The target is a PadR family transcriptional regulator from Bacillota.

Target sequence: MNSQYKKGILELCVLSLIEQEDLYGYEIVQRISPRIEVTESTIYPLLRRLTKEGYCRTYMRDSSEGPARKYYVITTVGKKHLSKMVGDWKVFSLEVNYFLEGVNVDESQNELD

Starting minibinder sequence: PNWAGLTAEEYILVVLEEVGLTLDDVPENFAEAFSDFELESEEDAEETKNEMIEYLYDHGILQ

In silico complex, binder last:
């Protein structure tokens, strides 16, 4: 329903996660899905796009209990891109909250007992 | 090569067959998660196959 709004936000979320810690695709889905409705159908194509654009790179890690895992690692270019996106988001969210907060404040000022 | 000249959707079926499965054995979003691959090299095909195997393992379909 609101997938267009999700695309830009999801890129921000994914890059912020892998900037802090190398993760494989399913871990990324598991970390985002409790807060933003997503599945592999959304996240996996995004990860491939970010990799193709040079914002992250990958490496394989073997596992004793399953298949080798493809881990995602943010690149120097990706960190710079993430920093710009975080700054843009902070400005945008403040601008939006300006309009939303004014509306909520009027409805919440009921001082009758 | 078993990927050459295939669409992403066709290659998905090839990979599933290699592990003894069909689309009926996987969640509905499986094909959508992998439908955007561009299969331009053996490396692309191997990476795509590995990602499919990860998915199948994570969903309890492969051991």
């Amino acid at each position: 329903m609101n997938s267009q709004y999700k695309k830009g936000i999801l890129e921000l979320c994914v890059l912020s996660l892998i900037e802090q810690e190398d993760l494989y695709g399913y871990e990324i889905v598991q970390r985002i899905s409790p807060r933003i409705e997503v599945t592999e159908s959304t996240i996996y194509p995004l990860l491939r796009r970010l990799t193709k654009e040079g914002y992250c790179r990958t490496y394989m890690r073997d596992s004793s209990e399953g298949p080798a895992r493809k881990y995602y690692v943010i690149t120097t270019v990706g960190k710079k891109h993430l920093s710009k996106m975080v700054g843009d988001w902070k400005v945008f969210s403040l601008e939006v909250n300006y309009f939303l907060e004014g509306v909520n404040v009027d409805e919440s000022q009921n001082e009758l007992d | 090569p078993n990927w050459a000249g295939l669409t992403a959707e066709e290659y998905i079926l090839v990979v599933l067959e290699e592990v003894g499965l069909t689309l009926d054995d996987v969640p509905e979003n499986f094909a959508e998660a992998f439908s955007d691959f561009e299969l331009e090299s053996e490396e692309d095909a191997e990476e795509t196959k590995n990602e499919m195997i990860e998915y199948l393992y994570d969903h309890g379909i492969l051991q």

All structures and binding outcomes here are computed predictions, and none has been measured.

The first mutant changes E to D at position 51, and of the two, the starting design, our parent, is the better predicted binder. In the parent, E51 reaches from helix 3 to form salt bridges with target R48 and K70. Aspartate keeps the charge but is one methylene shorter, so it may fall short, although the mutant's pose is too uncertain to tell.

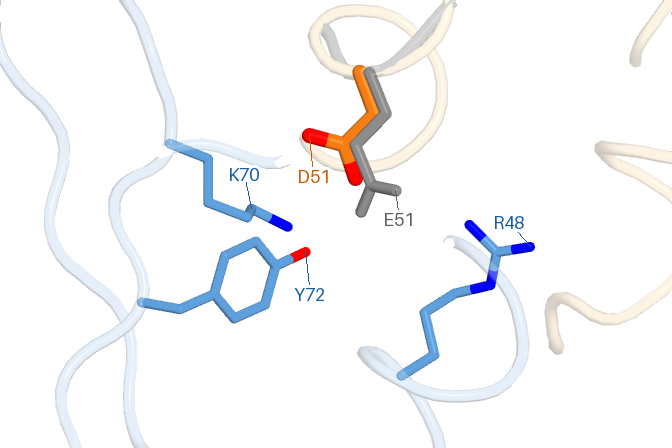
E to D at position 51, overlaid on the parent's pose near target R48, K70 and Y72, with the old side chain gray, the new one orange and target residues blue. These views use one predicted model apiece and draw its polar contacts as dashes; the text counts only contacts that most of the models share.

Carrying A to P at position 31 and E to Q at position 54, the binder is expected to attach about as firmly, and the parent stays. Position 31, in helix 2, makes no lasting contact either way. On helix 3, Q54 gives up a salt bridge to target R69 and a hydrogen bond to the K70 backbone, but lies against P67 and R69, which may compensate.

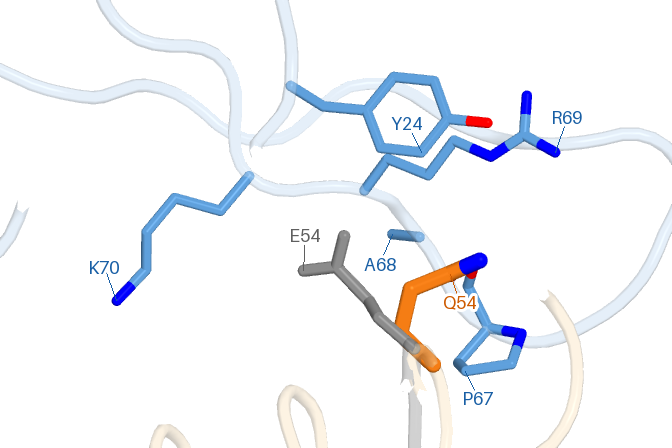
E to Q at position 54, beside target P67, R69 and K70.

The mutant with P to Q at position 1 shows essentially unchanged predicted binding and is not kept. Neither residue at this terminal position engages the target steadily.

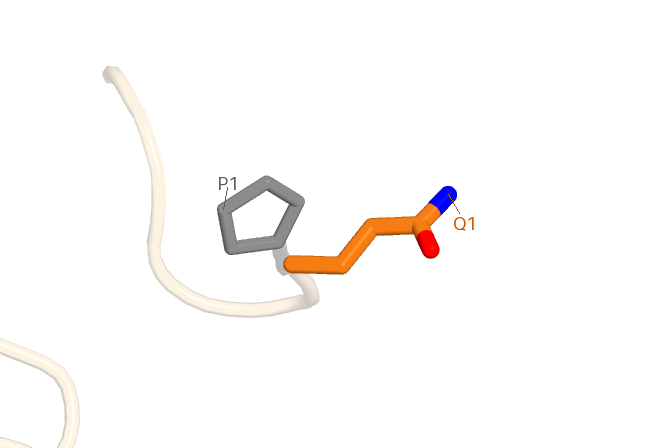
P to Q at position 1, with no target residue near enough to draw.

Between the parent and the mutant with Y to N at position 57, the parent is predicted to bind far better. Its helix 3 tyrosine covers the target's E65, G66 and P67 loop and hydrogen bonds to the E65 backbone. The mutant cannot be placed reliably, perhaps because a small amide is a poor replacement for that broad ring.

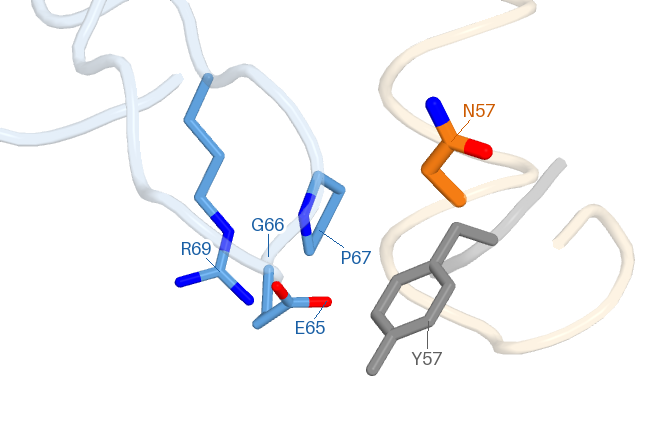
Y to N at position 57, by target E65, G66 and P67.

With D to N at position 36, the binder is expected to attach less firmly. The parent's D36 sits in a loop, touching target P45 and pairing with R48. Asparagine has nearly the same shape, so the lost charge is the likely cause, though there is no dependable pose to inspect.

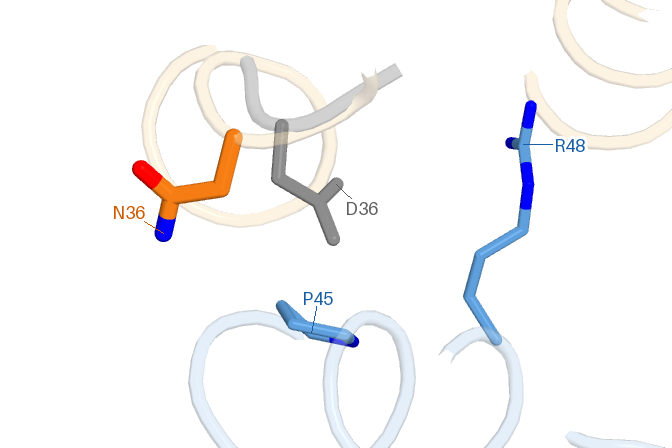
D to N at position 36, near target P45 and R48.

Combining N to D at position 29, S to T at position 41 and E to Q at position 54 greatly improves predicted binding, and this mutant becomes the parent. On helix 2, D29 keeps the hydrogen bond to target T39 and adds bonds to the side chain and backbone of target S41, despite the like charge of E40 nearby. The binder's loop position 41 stays out of steady contact, and Q54 again trades its polar bonds for packing. A carboxylate accepts hydrogen bonds well, so I suspect D29, but no mutant isolates it.

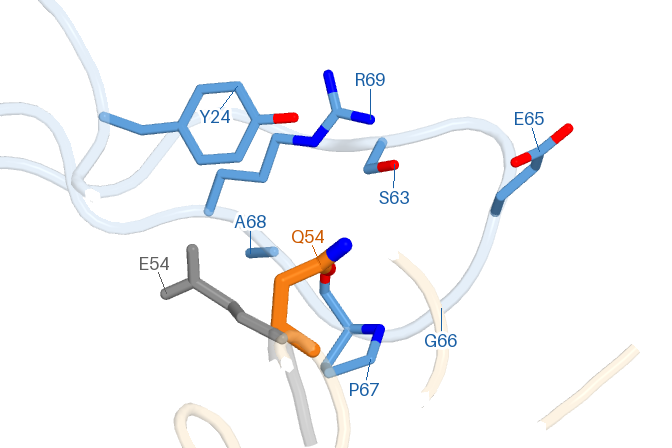
E to Q at position 54, among target residues including G66, P67 and R69.

Against a mutant with A to H at position 33 and D to I at position 58, the parent is much the better predicted binder. Its A33, on helix 2, fits against target E40, with a backbone hydrogen bond to R48, while its D58, on helix 3, bonds to target Y24 and touches Y26. Crowding by histidine or lost polarity at 58 could be responsible, but the mutant's placement is unresolved.

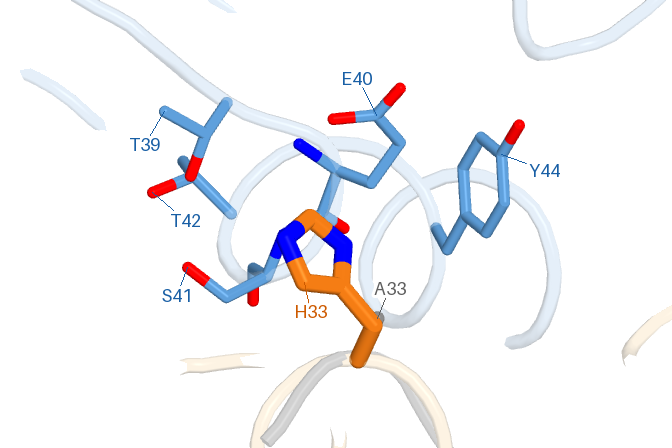
A to H at position 33, overlaid on the parent's pose near target E40, S41 and Y44.

Carrying E to S at position 32, F to Y at position 34 and Q to I at position 54, the binder is predicted to attach far less firmly. On the parent's helix 2, E32 only grazes target S41 and P45, and F34 meets target Y44. An added hydroxyl there, or a branched isoleucine against target P67 and R69, might fit poorly, but there is no trustworthy pose to check.

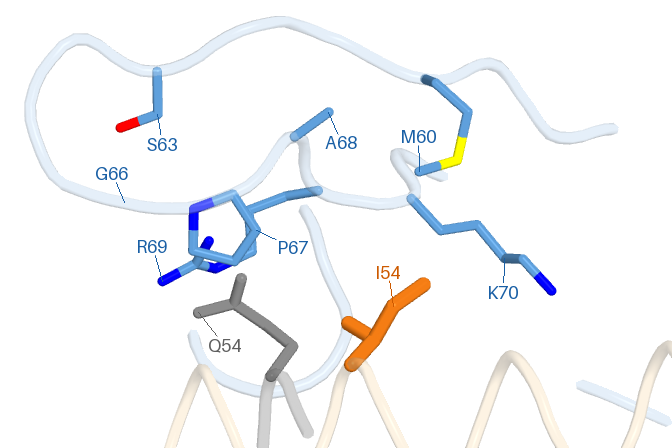
Q to I at position 54, facing target G66, P67 and R69.

The mutant with F to W at position 37, E to H at position 51 and H to N at position 59 shows sharply reduced predicted binding. The parent's residues respectively lean on target R48, pair with K70 and hydrogen bond to E40. The mutant finds no convincing pose, and any of the three substitutions could be the cause.

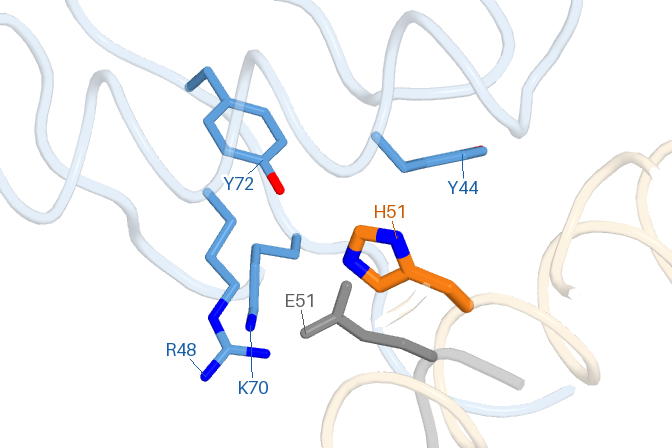
E to H at position 51, near target Y44, R48, K70 and Y72.

Compared with a mutant bearing D to H at position 29, E to K at position 47 and Y to F at position 55, the parent is predicted to bind far better. H29 bonds to target E40 but loses the bonds to T39 and S41. On helix 3, the charge reversal at 47 removes a salt bridge to target K70, while F55 still touches target E40. The lost polar contacts plausibly matter, though the missing hydroxyl may too.

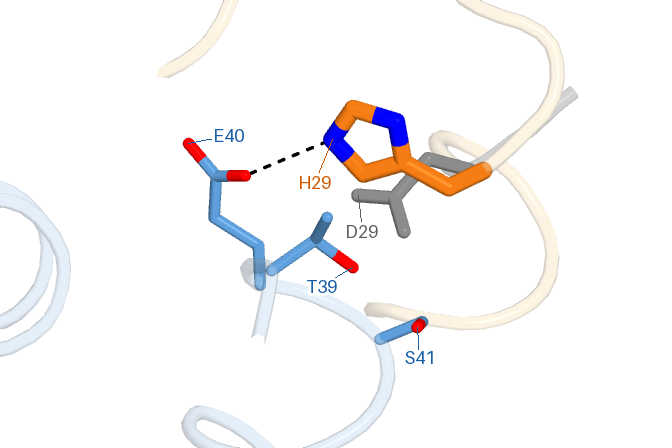
D to H at position 29, beside target T39, E40 and S41.

With D to Y at position 36 and Y to Q at position 57, the binder is expected to hold much less firmly. It loses both the acid that pairs with target R48 and the ring covering the target's P67 loop. Its pose is uncertain, but the result agrees with the single substitutions at these positions.

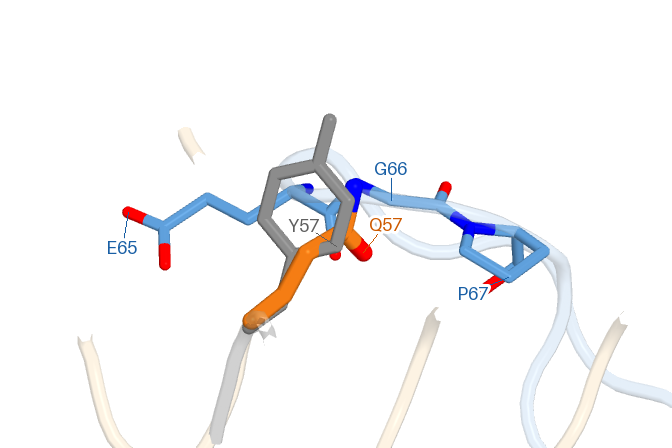
Y to Q at position 57, overlaid on the parent's pose by target E65, G66 and P67.

The mutant with E to Y at position 32 and Y to W at position 57 shows reduced predicted binding. Position 32 still only brushes target S41 and P45, and tryptophan covers the same loop residues as tyrosine. Elsewhere, binder N50 leaves target P67, and binder D58 swaps target Y24 for R69. These contacts do not clearly explain the loss.

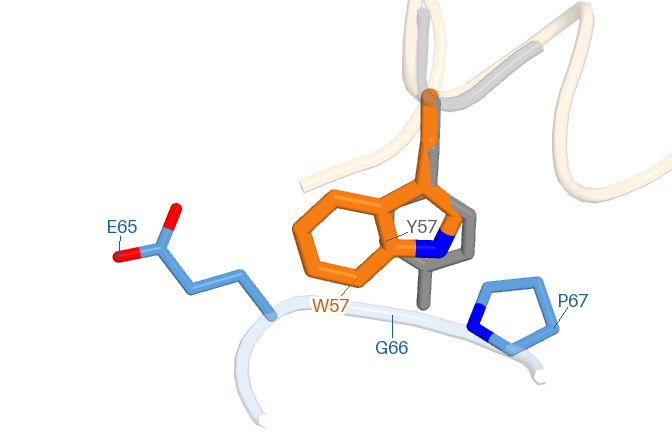
Y to W at position 57, by target E65, G66 and P67.

Of the parent and the mutant with N to Q at position 50 and Q to M at position 54, the better predicted binder is the mutant, which becomes the parent. On helix 3, the longer Q50 reaches target M60 as well as P67, and M54 adds target G66 to P67 and R69. Flexible, nonpolar methionine probably suits this loop, though the substitutions cannot be credited separately. Binder D58 also regains its salt bridge to target R69.

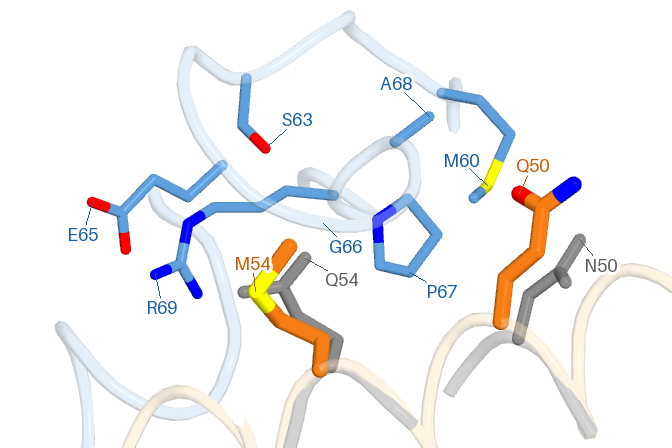
N to Q at position 50 and Q to M at position 54, with target M60, G66, P67 and R69.

Carrying F to Y at position 37 and Y to F at position 55, the binder is predicted to attach far less firmly. Y37 rests on target R48, which F37 only skims in this parent, and F55 touches target Y44 as well as E40, so the local contacts offer little explanation. Losses elsewhere, including binder D29's bond to the target S41 backbone, may contribute.

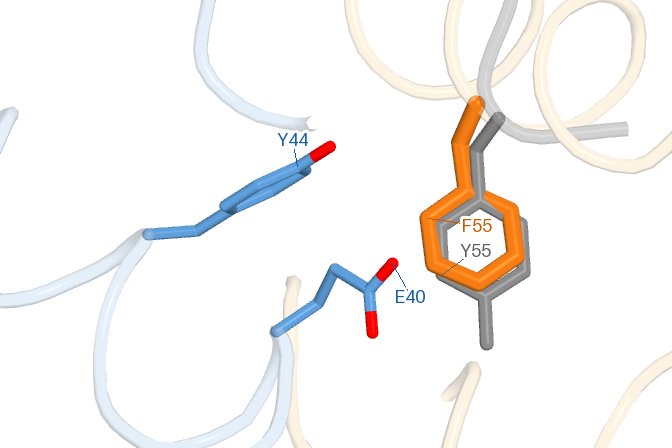
Y to F at position 55, near target E40 and Y44.

The mutant with F to V at position 37 shows improved predicted binding and is carried forward. Valine settles against target R48, and the binder's neighbouring D36 now packs against that arginine as well as pairing with it. A compact aliphatic side chain may let this loop sit closer than a ring does.

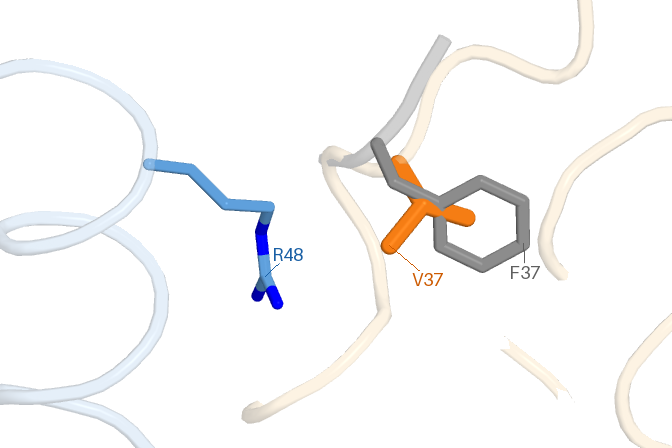
F to V at position 37, beside target R48.

Set against a mutant with F to W at position 34, D to W at position 36 and Y to R at position 57, the parent is by far the better predicted binder. The substitutions add bulk at target Y44, remove the acid facing R48 and take the ring off G66 and P67. No reliable pose emerges, and all three could contribute.

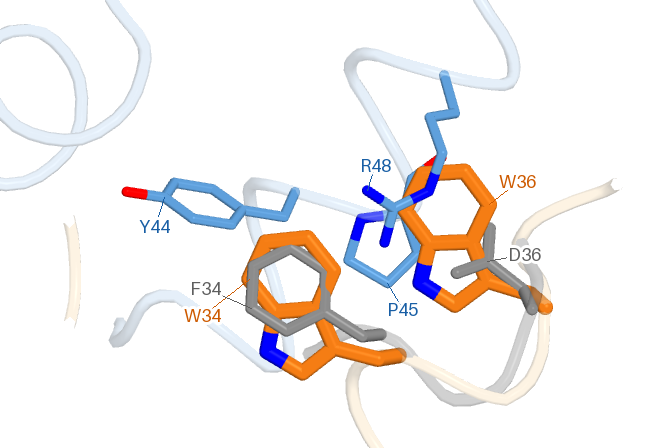
F to W at position 34 and D to W at position 36, overlaid on the parent's pose near target Y44, P45 and R48.

With M to Y at position 54 and D to L at position 58, the binder is expected to attach less firmly. Y54 gains target Y24 and a hydrogen bond to R69 but leaves G66. L58 still touches target Y26 but cannot form the salt bridge to R69. The gains apparently fail to cover the losses.

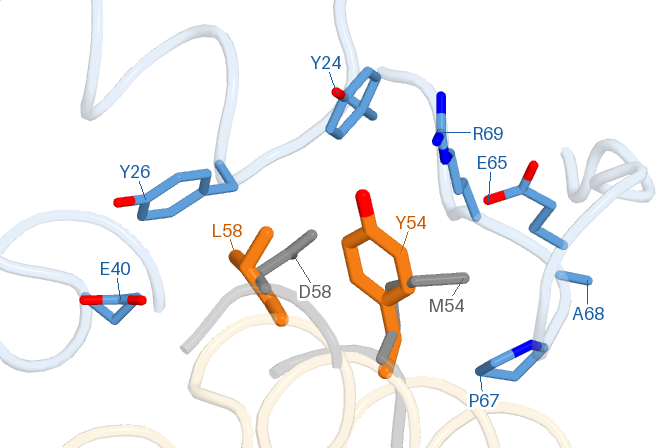
M to Y at position 54 and D to L at position 58, with target Y24, Y26, P67 and R69.

The mutant with V to L at position 37 and D to G at position 58 shows roughly unchanged predicted binding, so the parent stays. Leucine contacts target R48 as valine does. Glycine loses the salt bridge to target R69, but its backbone hydrogen bonds to Y26. Binder E51 meanwhile exchanges its salt bridge with target K70 for a hydrogen bond to Y72, and these trades may balance.

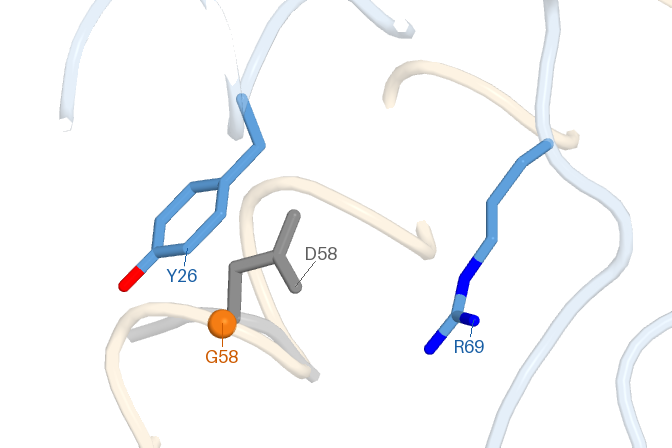
D to G at position 58, near target Y26 and R69.

The best design overall carries D29, V37, T41, Q50 and M54, and is predicted to bind far better than the start, with a confidently modelled interface.

Final sequence: PNWAGLTAEEYILVVLEEVGLTLDDVPEDFAEAFSDVELETEEDAEETKQEMIMYLYDHGILQ

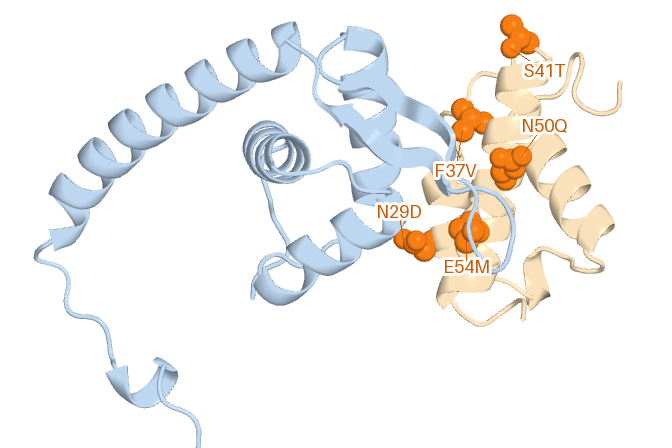
The whole final complex, with the target pale blue, the binder pale orange and side chains that differ from the start as orange spheres.

The predictions favor a binder that meets this target's basic residues with acids: D36 for target R48, E38 for target K52, and E47 and E51 for target K70. The binder's D58 pairs with target R69 but seems more negotiable, since glycine is tolerated alongside L37. Along helix 2 and the following loop, they favor D29 to accept hydrogen bonds from target T39 and S41, a small A33 and an aromatic F34 against target Y44, and an aliphatic residue at 37 against target R48. On helix 3, they favor Q50, M54 and Y57 around target P67, with Y55 and H59 retained at target E40.

The clearest things to avoid in the binder are neutralizing D36, shortening E51 and replacing Y57 with a small polar residue. Larger rings at 37, phenylalanine at 55 and branched hydrophobic residues at 58 also fare poorly in the predictions, though they appear only alongside other substitutions.